# Designing a minibinder against a CENP-V/GFA domain-containing protein

The target is a CENP-V/GFA domain-containing protein.

Target sequence: MVPEGETVEGGCLCGAIRYKLTGPTLYCTQCCCIDCQKATGTGHTTIIGIHRDQLDVAGSPKIYTTHGDTGGRVNRHFCGECGGRLYTSGDLPGPIVMVQAGSLDDPNVVTPSTVIYTKDATQWDRFDPALPAFPAMGKRSPEAQAALDEIKRRPVTTAVM

Starting binder sequence: GSSATRYLRFLLKTLDELEEVRDEYKKNNDDDDDEDFEYEFEQHQMVLMEAIADVYKEAKKEQ

This is the structural model for those sequences.
Amino acid sequence: MVPEGETVEGGCLCGAIRYKLTGPTLYCTQCCCIDCQKATGTGHTTIIGIHRDQLDVAGSPKIYTTHGDTGGRVNRHFCGECGGRLYTSGDLPGPIVMVQAGSLDDPNVVTPSTVIYTKDATQWDRFDPALPAFPAMGKRSPEAQAALDEIKRRPVTTAVM
Amino acid sequence: GSSATRYLRFLLKTLDELEEVRDEYKKNNDDDDDEDFEYEFEQHQMVLMEAIADVYKEAKKEQ
């Protein structure tokens, strides 16, 4: 994960689009949904969730917009010169943009912690079996819910923050 | 112990912002039975909640 105050760079294949990503990152997940497969030409994509204010883009990506199941926009930003996929924004993610981890200059600065939409995963695509994996419309993990419940019961820790 | 604790606060603030998106959608739509919206929205929450749980484990170690 990219820590607070650290800046990493990425861009498309040809260099026409460059960006700076400043931590902290929110999450890193592997998404197997059919739209992600078609958008990238791979069995899944790997996305880094960050707050939109933490991404500074130089150049002018093209945008391909679709509507999700709810009618909310999904905006996929890519390089019009080389086709390199850069990041996704949309109505439902709100303040969160999802950066393509493969567009980082050094993708090893992040590590996926979850796999989602596994109901669409191809038979030839393989993932670390230790990663929590969710079919699509998954329930929250019991561990995540327990952590949130504990945080609410200990407001001194939250208030000090 | 400020780095993991500060990061946890940032994640919790982001979760609050994401909840505001849900609230705004509900105000602008009269469909009380929109299960597809609730399920799709929950996927964005879930990945963030998993990250919060991981950071909370680290923040507890700093105490």

All structures and binding outcomes here are computer predictions, not measurements.

## The binder's first helix

The first design combines R9K and E17L and is predicted to weaken binding. In the starting binder, Arg9 hydrogen-bonds to the backbone of the target's Val160 and Met161, while Glu17 hydrogen-bonds to the target's His51. Lysine offers fewer hydrogen-bonding options than arginine, and leucine's side chain offers none. Either loss could matter, but the new complex is too uncertain to interpret.

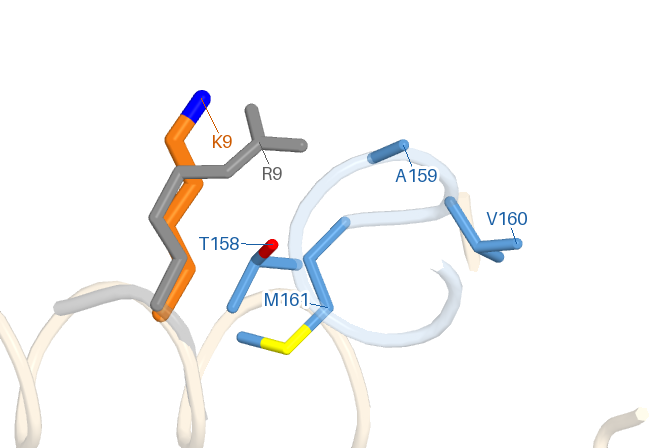
R9K beside target residues Thr158 to Met161, with the old side chain in gray, the new one in orange and the target in blue. Throughout, dashed lines are the polar contacts of just the one model drawn; the text follows the consensus of the predictions, so the two can differ.

Predicted binding also weakens with F10W and L18W. The binder's Phe10 rests on the target's Pro24 and Leu26, and its Leu18 on the target's Pro93. Tryptophan may be too bulky at one or both sites, although there is again no reliable placement of the binder to check. The starting design remains the running best.

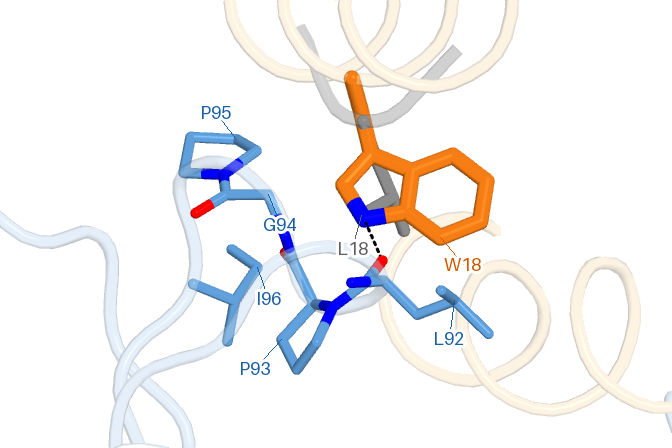
L18W with target residues Leu92 to Ile96.

## The second helix and the target's strands and helices

Together, Y39E and V47Q leave predicted binding about the same. The binder's Glu39 lies against the target's Met137, as the tyrosine did. Its Val47 packed against the target's Tyr27, Thr29 and Ile116, whereas Gln47 concentrates on Tyr27 and hydrogen-bonds to it. That bond may offset the lost packing. Neither substitution is kept.

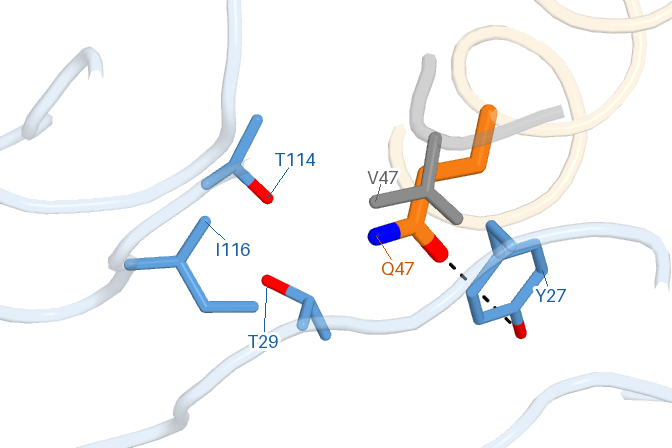
V47Q with the target's Tyr27, Thr29, Thr114 and Ile116.

The pair H44Y and A53L is predicted to strengthen binding greatly. The binder's Tyr44 sits on the target's Leu92 and Pro93, as histidine did, but brings a larger ring to this nonpolar patch. Further along the second helix, Leu53 keeps alanine's contact with the target's Ala144 and extends to Glu143. Both plausibly bury more surface, though their contributions cannot be separated. This design becomes the running best.

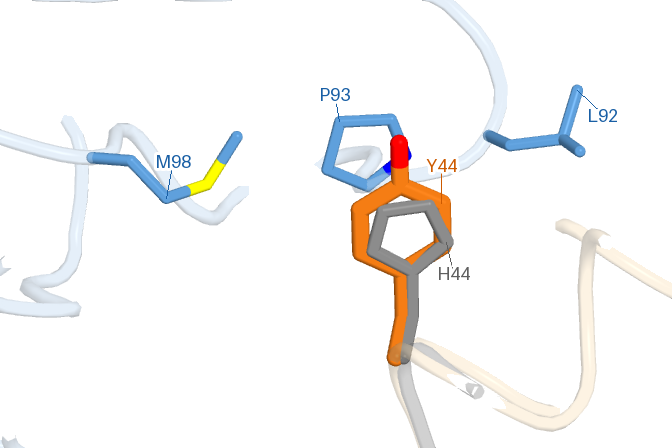
H44Y with the target's Leu92, Pro93 and Met98.

Introducing E40Q and M49Q weakens predicted binding. The binder's Glu40 hydrogen-bonds to the backbone of the target's Asp69 and Thr70 and to the Thr70 side chain; neutral Gln40 only grazes this loop. The binder's Gln49 gains a hydrogen bond to the target's Arg140 but gives up methionine's packing on Ala144 and Gln145. One new polar contact apparently does not repay these losses.

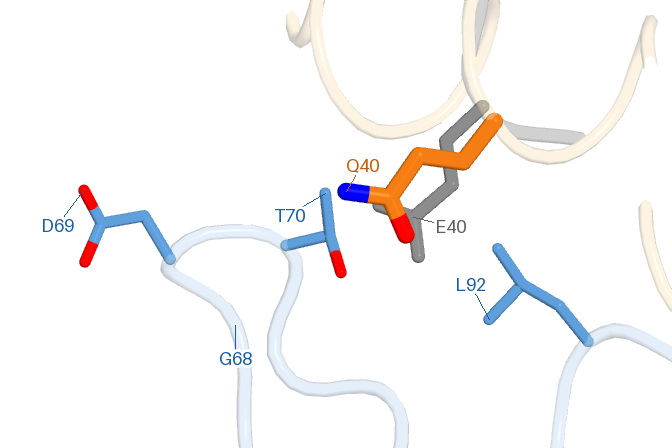
E40Q with the target's Gly68, Asp69, Thr70 and Leu92.

With Q45R and M49V, binding is predicted to strengthen substantially. The binder's Gln45 hydrogen-bonded to the target's Arg140; Arg45 bonds to the target's Gln145 instead, despite lying near Arg140's like charge. The binder's Val49 touches only the target's Leu148, where methionine also reached Arg140, Ala144 and Gln145. The smaller side chain may let the helix settle better, and the binder's Glu42 now packs against the target's Arg140. Both substitutions join Tyr44 and Leu53 in the running best.

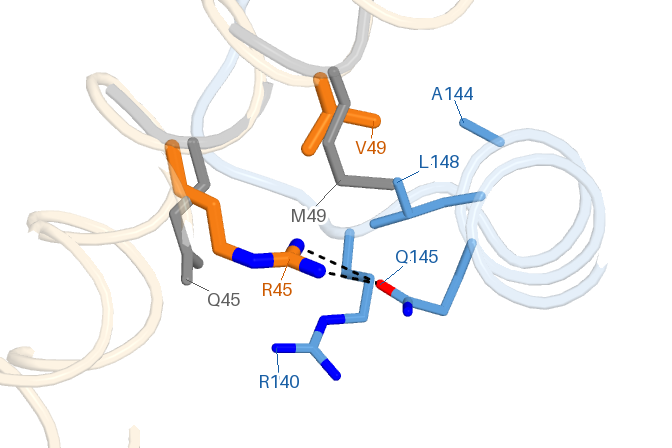
M49V and Q45R with the target's Arg140, Ala144, Gln145 and Leu148.

## The binder's N-terminal end and the target's strands

Y7H with F41T is predicted to weaken binding. The binder's His7 preserves tyrosine's packing on the target's Pro24 and its hydrogen bond to the Thr25 backbone. Its Thr41 rests on the target's Leu92, which phenylalanine hardly reached. These contacts do not explain the decline, although elsewhere the binder's Glu17 loses its bond to the target's His51.

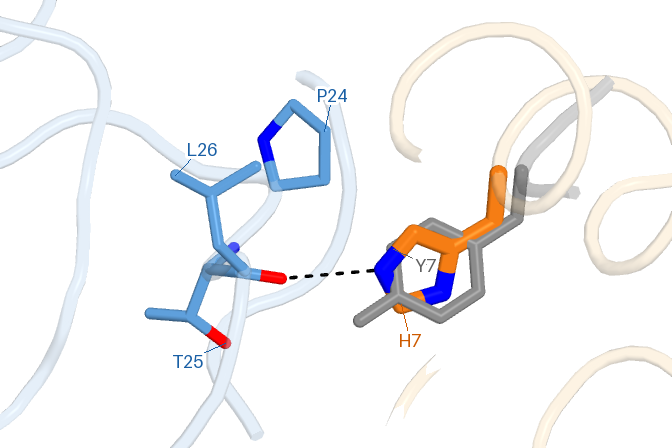
Y7H with the target's Pro24, Thr25 and Leu26.

A large drop in predicted binding follows S3K and V47Q. Neither serine nor lysine at binder position 3 holds a steady contact with the target. The binder's Val47, now packed on the target's Tyr27 and Met137, gives way to a glutamine that leaves Met137 and hydrogen-bonds to Thr29. Burying an amide may be costly here, but V47Q was tolerated earlier, so its setting or accompanying substitution probably matters.

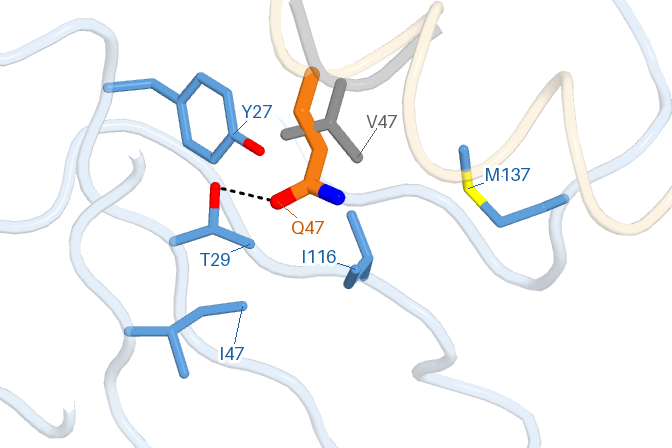
V47Q with target residues including Tyr27, Thr29, Ile116 and Met137.

Combining T5V with Y7H makes no appreciable difference to predicted binding. The binder's Val5 packs on the target's Val156, which threonine only brushed. Its His7 again keeps tyrosine's contacts and also reaches the target's Met1. Histidine thus seems tolerable, hinting that F41T contributed to the earlier decline, unless Val5 compensates here. The running best is unchanged.

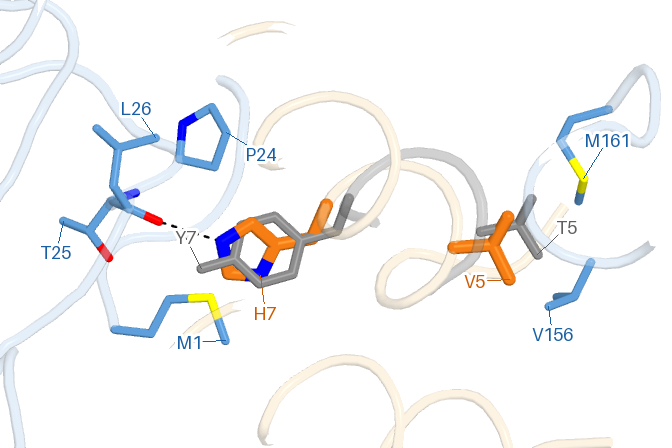
Y7H and T5V with target residues including Met1, Pro24, Thr25 and Val156.

The design carrying D32Y and V47Q is predicted to bind more weakly. In the binder's loop, Tyr32 reaches the target's Thr70, where aspartate had no lasting contact. The binder's Gln47 packs on the target's Tyr27, Thr29 and Ile116 and hydrogen-bonds to Thr114, again abandoning Met137. Glutamine has found a different hydrogen-bond partner in each design, which suggests that this site offers it no well-defined fit.

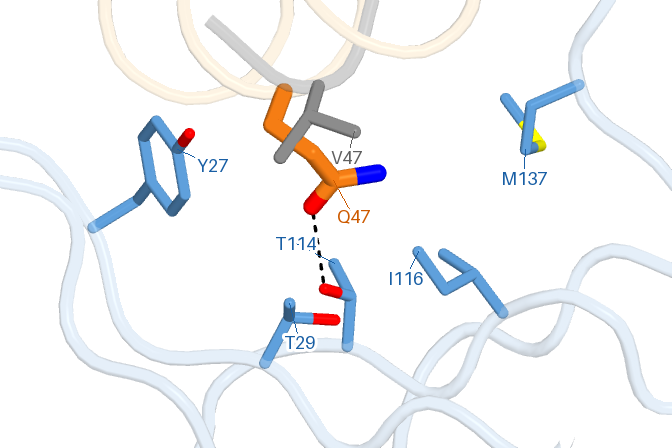
V47Q with the target's Tyr27, Thr29, Thr114, Ile116 and Met137.

## Around the target's Pro93, Arg140 and Ala144

A4L and L18F together weaken predicted binding. Binder position 4 makes no sustained contact as either alanine or leucine. The binder's Leu18 spans the target's Pro93 and Pro95, but Phe18 keeps only Pro93. With the earlier tryptophan design, this suggests that leucine fits between the prolines better than a rigid ring, though neither aromatic was tried alone.

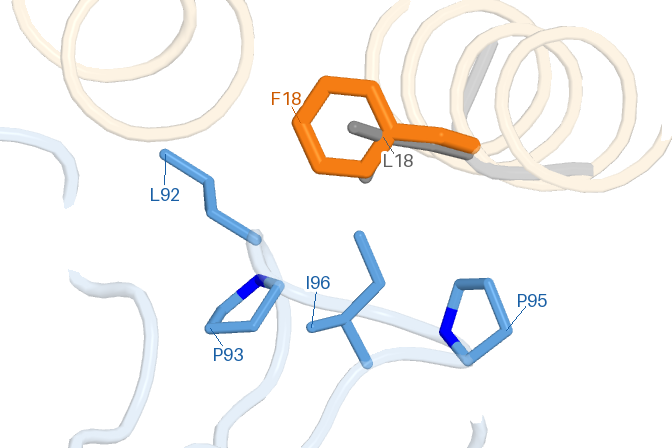
L18F with the target's Leu92, Pro93, Pro95 and Ile96.

Binding is predicted to weaken sharply with Y44F and R45E. The binder's Phe44 lacks tyrosine's hydroxyl but still packs on the target's Leu92 and Pro93. Its Glu45 forms a salt bridge with the target's Arg140 and loses arginine's hydrogen bond to Gln145. Turning a repulsion into an attraction looks favorable, so charge pairing alone cannot explain this result. The lost bond, the missing hydroxyl or shifted packing along the first helix may count for more.

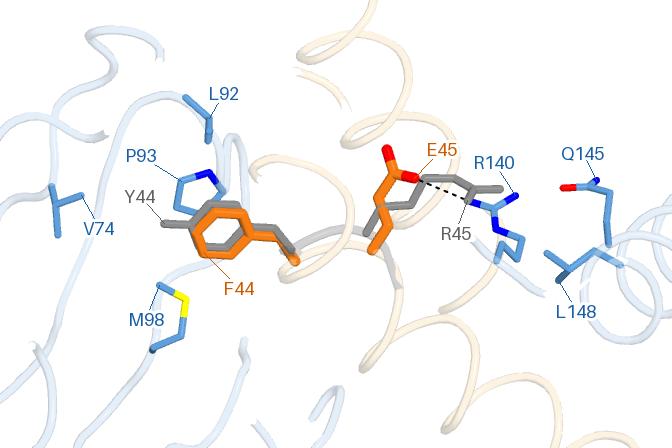
Y44F and R45E with target residues including Leu92, Pro93, Arg140 and Gln145.

F10L paired with L53Q also brings a large predicted weakening. The binder's Leu10 retains the target's Pro24 but trades phenylalanine's contact with Leu26 for His51. Its Gln53 still lies against the target's Ala144 and Ala147 and adds a hydrogen bond to the Glu143 backbone. Two alanines present a nonpolar surface that probably suits leucine better, though losing the ring at binder position 10 could matter as much.

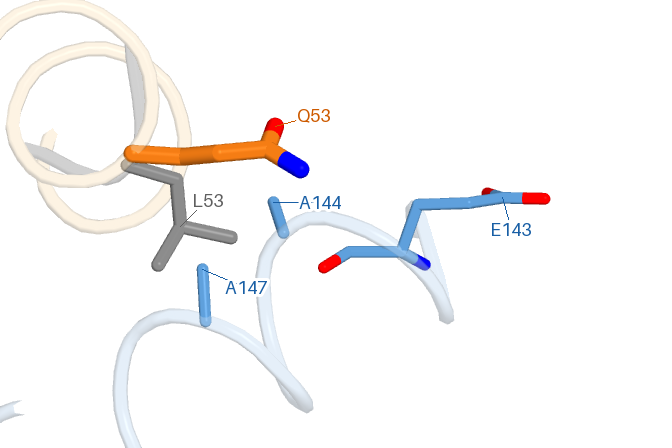
L53Q with the target's Glu143, Ala144 and Ala147, the old binder overlaid on the new pose.

## The second helix and the target's loops and Leu148

The conservative substitutions E40D and E42Q are predicted to weaken binding. The binder's Asp40, one carbon shorter than glutamate, keeps the target's Leu92 but loses Gly68 and the hydrogen bonds to Thr70. Its Gln42 cannot form glutamate's salt bridge with the target's Arg140 and only skims that loop. Together with the E40Q design, this suggests that binder position 40 needs both charge and reach.

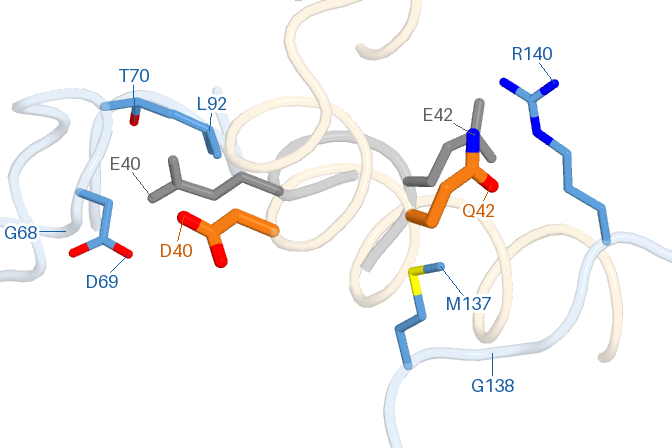
E40D and E42Q with target residues including Gly68, Thr70, Leu92, Gly138 and Arg140.

Predicted binding declines with Y39E and I52F. The binder's Glu39 loses tyrosine's packing on the target's Gly138 and scarcely meets Met137. Its Phe52 extends beyond isoleucine's partner, the target's Leu148, to Ala147 and Ile151. Meanwhile the binder's Glu17 and Leu18 leave the target's Pro95, so the bulkier ring may gain local contacts by displacing the first helix.

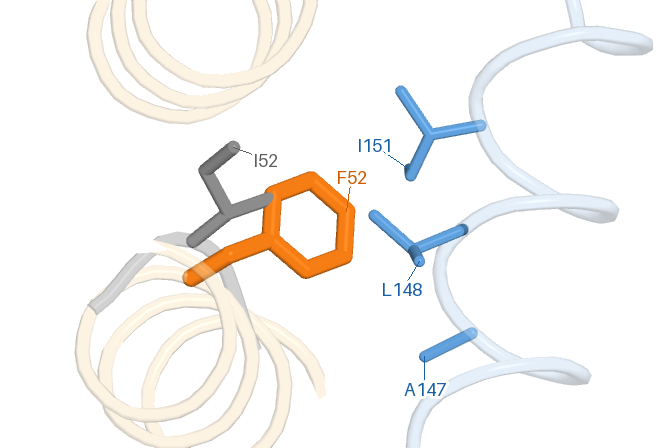
I52F with the target's Ala147, Leu148 and Ile151.

For F37Y with V49M, the prediction is much weaker binding. The binder's Tyr37 keeps phenylalanine's contact with the target's Leu92 and adds Thr70. Restored Met49 reaches the target's Ala144 and Gln145 as well as Leu148, yet the first helix again loses the target's Pro95. This fits the idea that compact Val49 lets the whole binder sit better, although Tyr37 could share the responsibility.

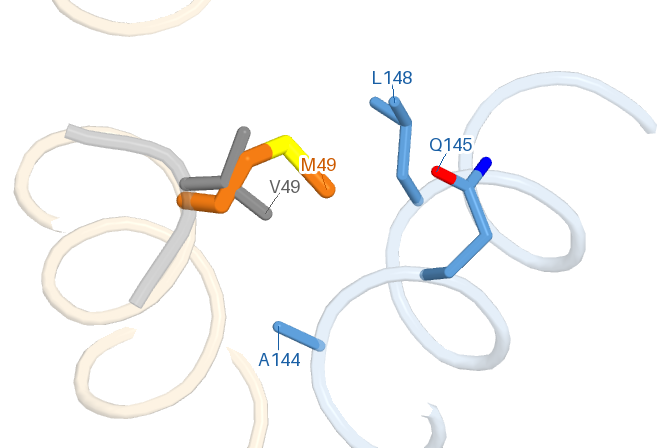
V49M with the target's Ala144, Gln145 and Leu148.

D36E and R45Q are predicted to weaken binding considerably. Binder position 36 only grazes the target's Thr70 with either acid. Returning to Gln45 restores the hydrogen bond to the target's Arg140 and removes the one to Gln145. Since position 36 changes so little, losing arginine is the likelier cause. Both replacements for the binder's Arg45 turn toward Arg140, and both belong to designs with much weaker predicted binding.

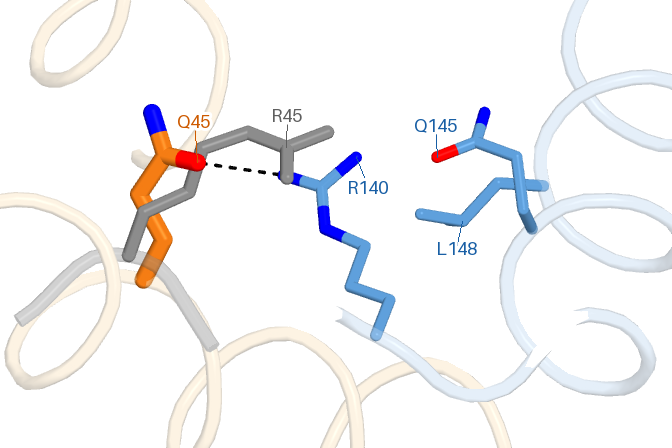
R45Q with the target's Arg140, Gln145 and Leu148.

A steep fall in predicted binding accompanies F41V and M46G. The binder's Val41 packs on the target's Leu92, which phenylalanine only brushed. Its Met46 lightly touched the target's Met137, Lys139, Arg140, Ser141 and Ala144; glycine retains just a trace of contact with Met137. Glycine also tends to destabilize helices, and the binder's Glu42 loses its packing on the target's Arg140. The cost may therefore lie partly in the binder's own structure.

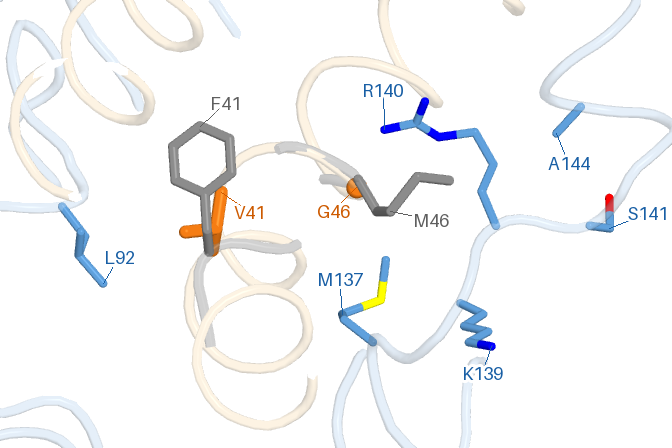
M46G and F41V with target residues including Leu92, Met137, Arg140 and Ala144.

## What the target asks of a binder

The best design overall carries H44Y, Q45R, M49V and A53L, and is predicted to bind far more strongly than the start, with a confidently modelled interface.

Final binder sequence: GSSATRYLRFLLKTLDELEEVRDEYKKNNDDDDDEDFEYEFEQYRMVLVEAILDVYKEAKKEQ

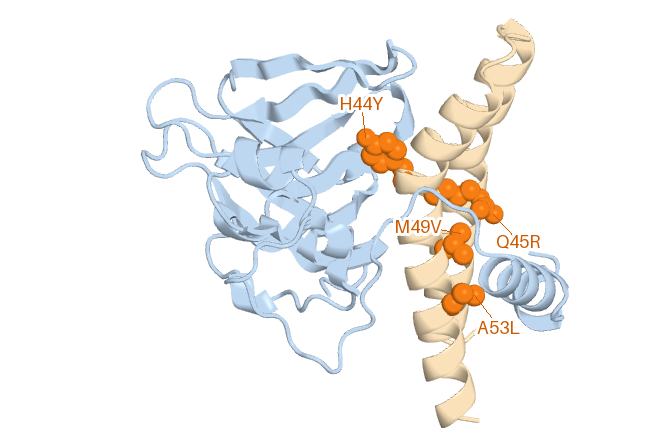
The whole final complex, with the target in pale blue, the binder in pale orange and side chains that differ from the start as orange spheres.

Because substitutions came in pairs, preferences at single positions are inferences. The predictions favor well-fitted nonpolar packing from both binder helices. On the first, Phe10 covers the target's Pro24 and Leu26, and Leu18 spans its Pro93 and Pro95. On the second, they favor tyrosine at 44 against the target's Leu92 and Pro93, valine at 47 against its Tyr27 and Met137, compact valine at 49 against its Leu148, and leucine at 53 against its Ala144 and Ala147.

The favored polar contacts depend on reach as well as charge: the binder's Glu17 to the target's His51, Glu40 to its Thr70, Glu42 to its Arg140, and Arg45 to its Gln145.

The predictions argue against aromatic rings at binder positions 18 and 52, glutamine at 49 and 53, glycine at 46, and shortening or neutralizing Glu40. Glutamine at 47 is neutral at best. They also discourage pairing binder position 45 with the target's Arg140 at the expense of Gln145, or gaining local contacts at the cost of the first helix's hold on the target's Pro95.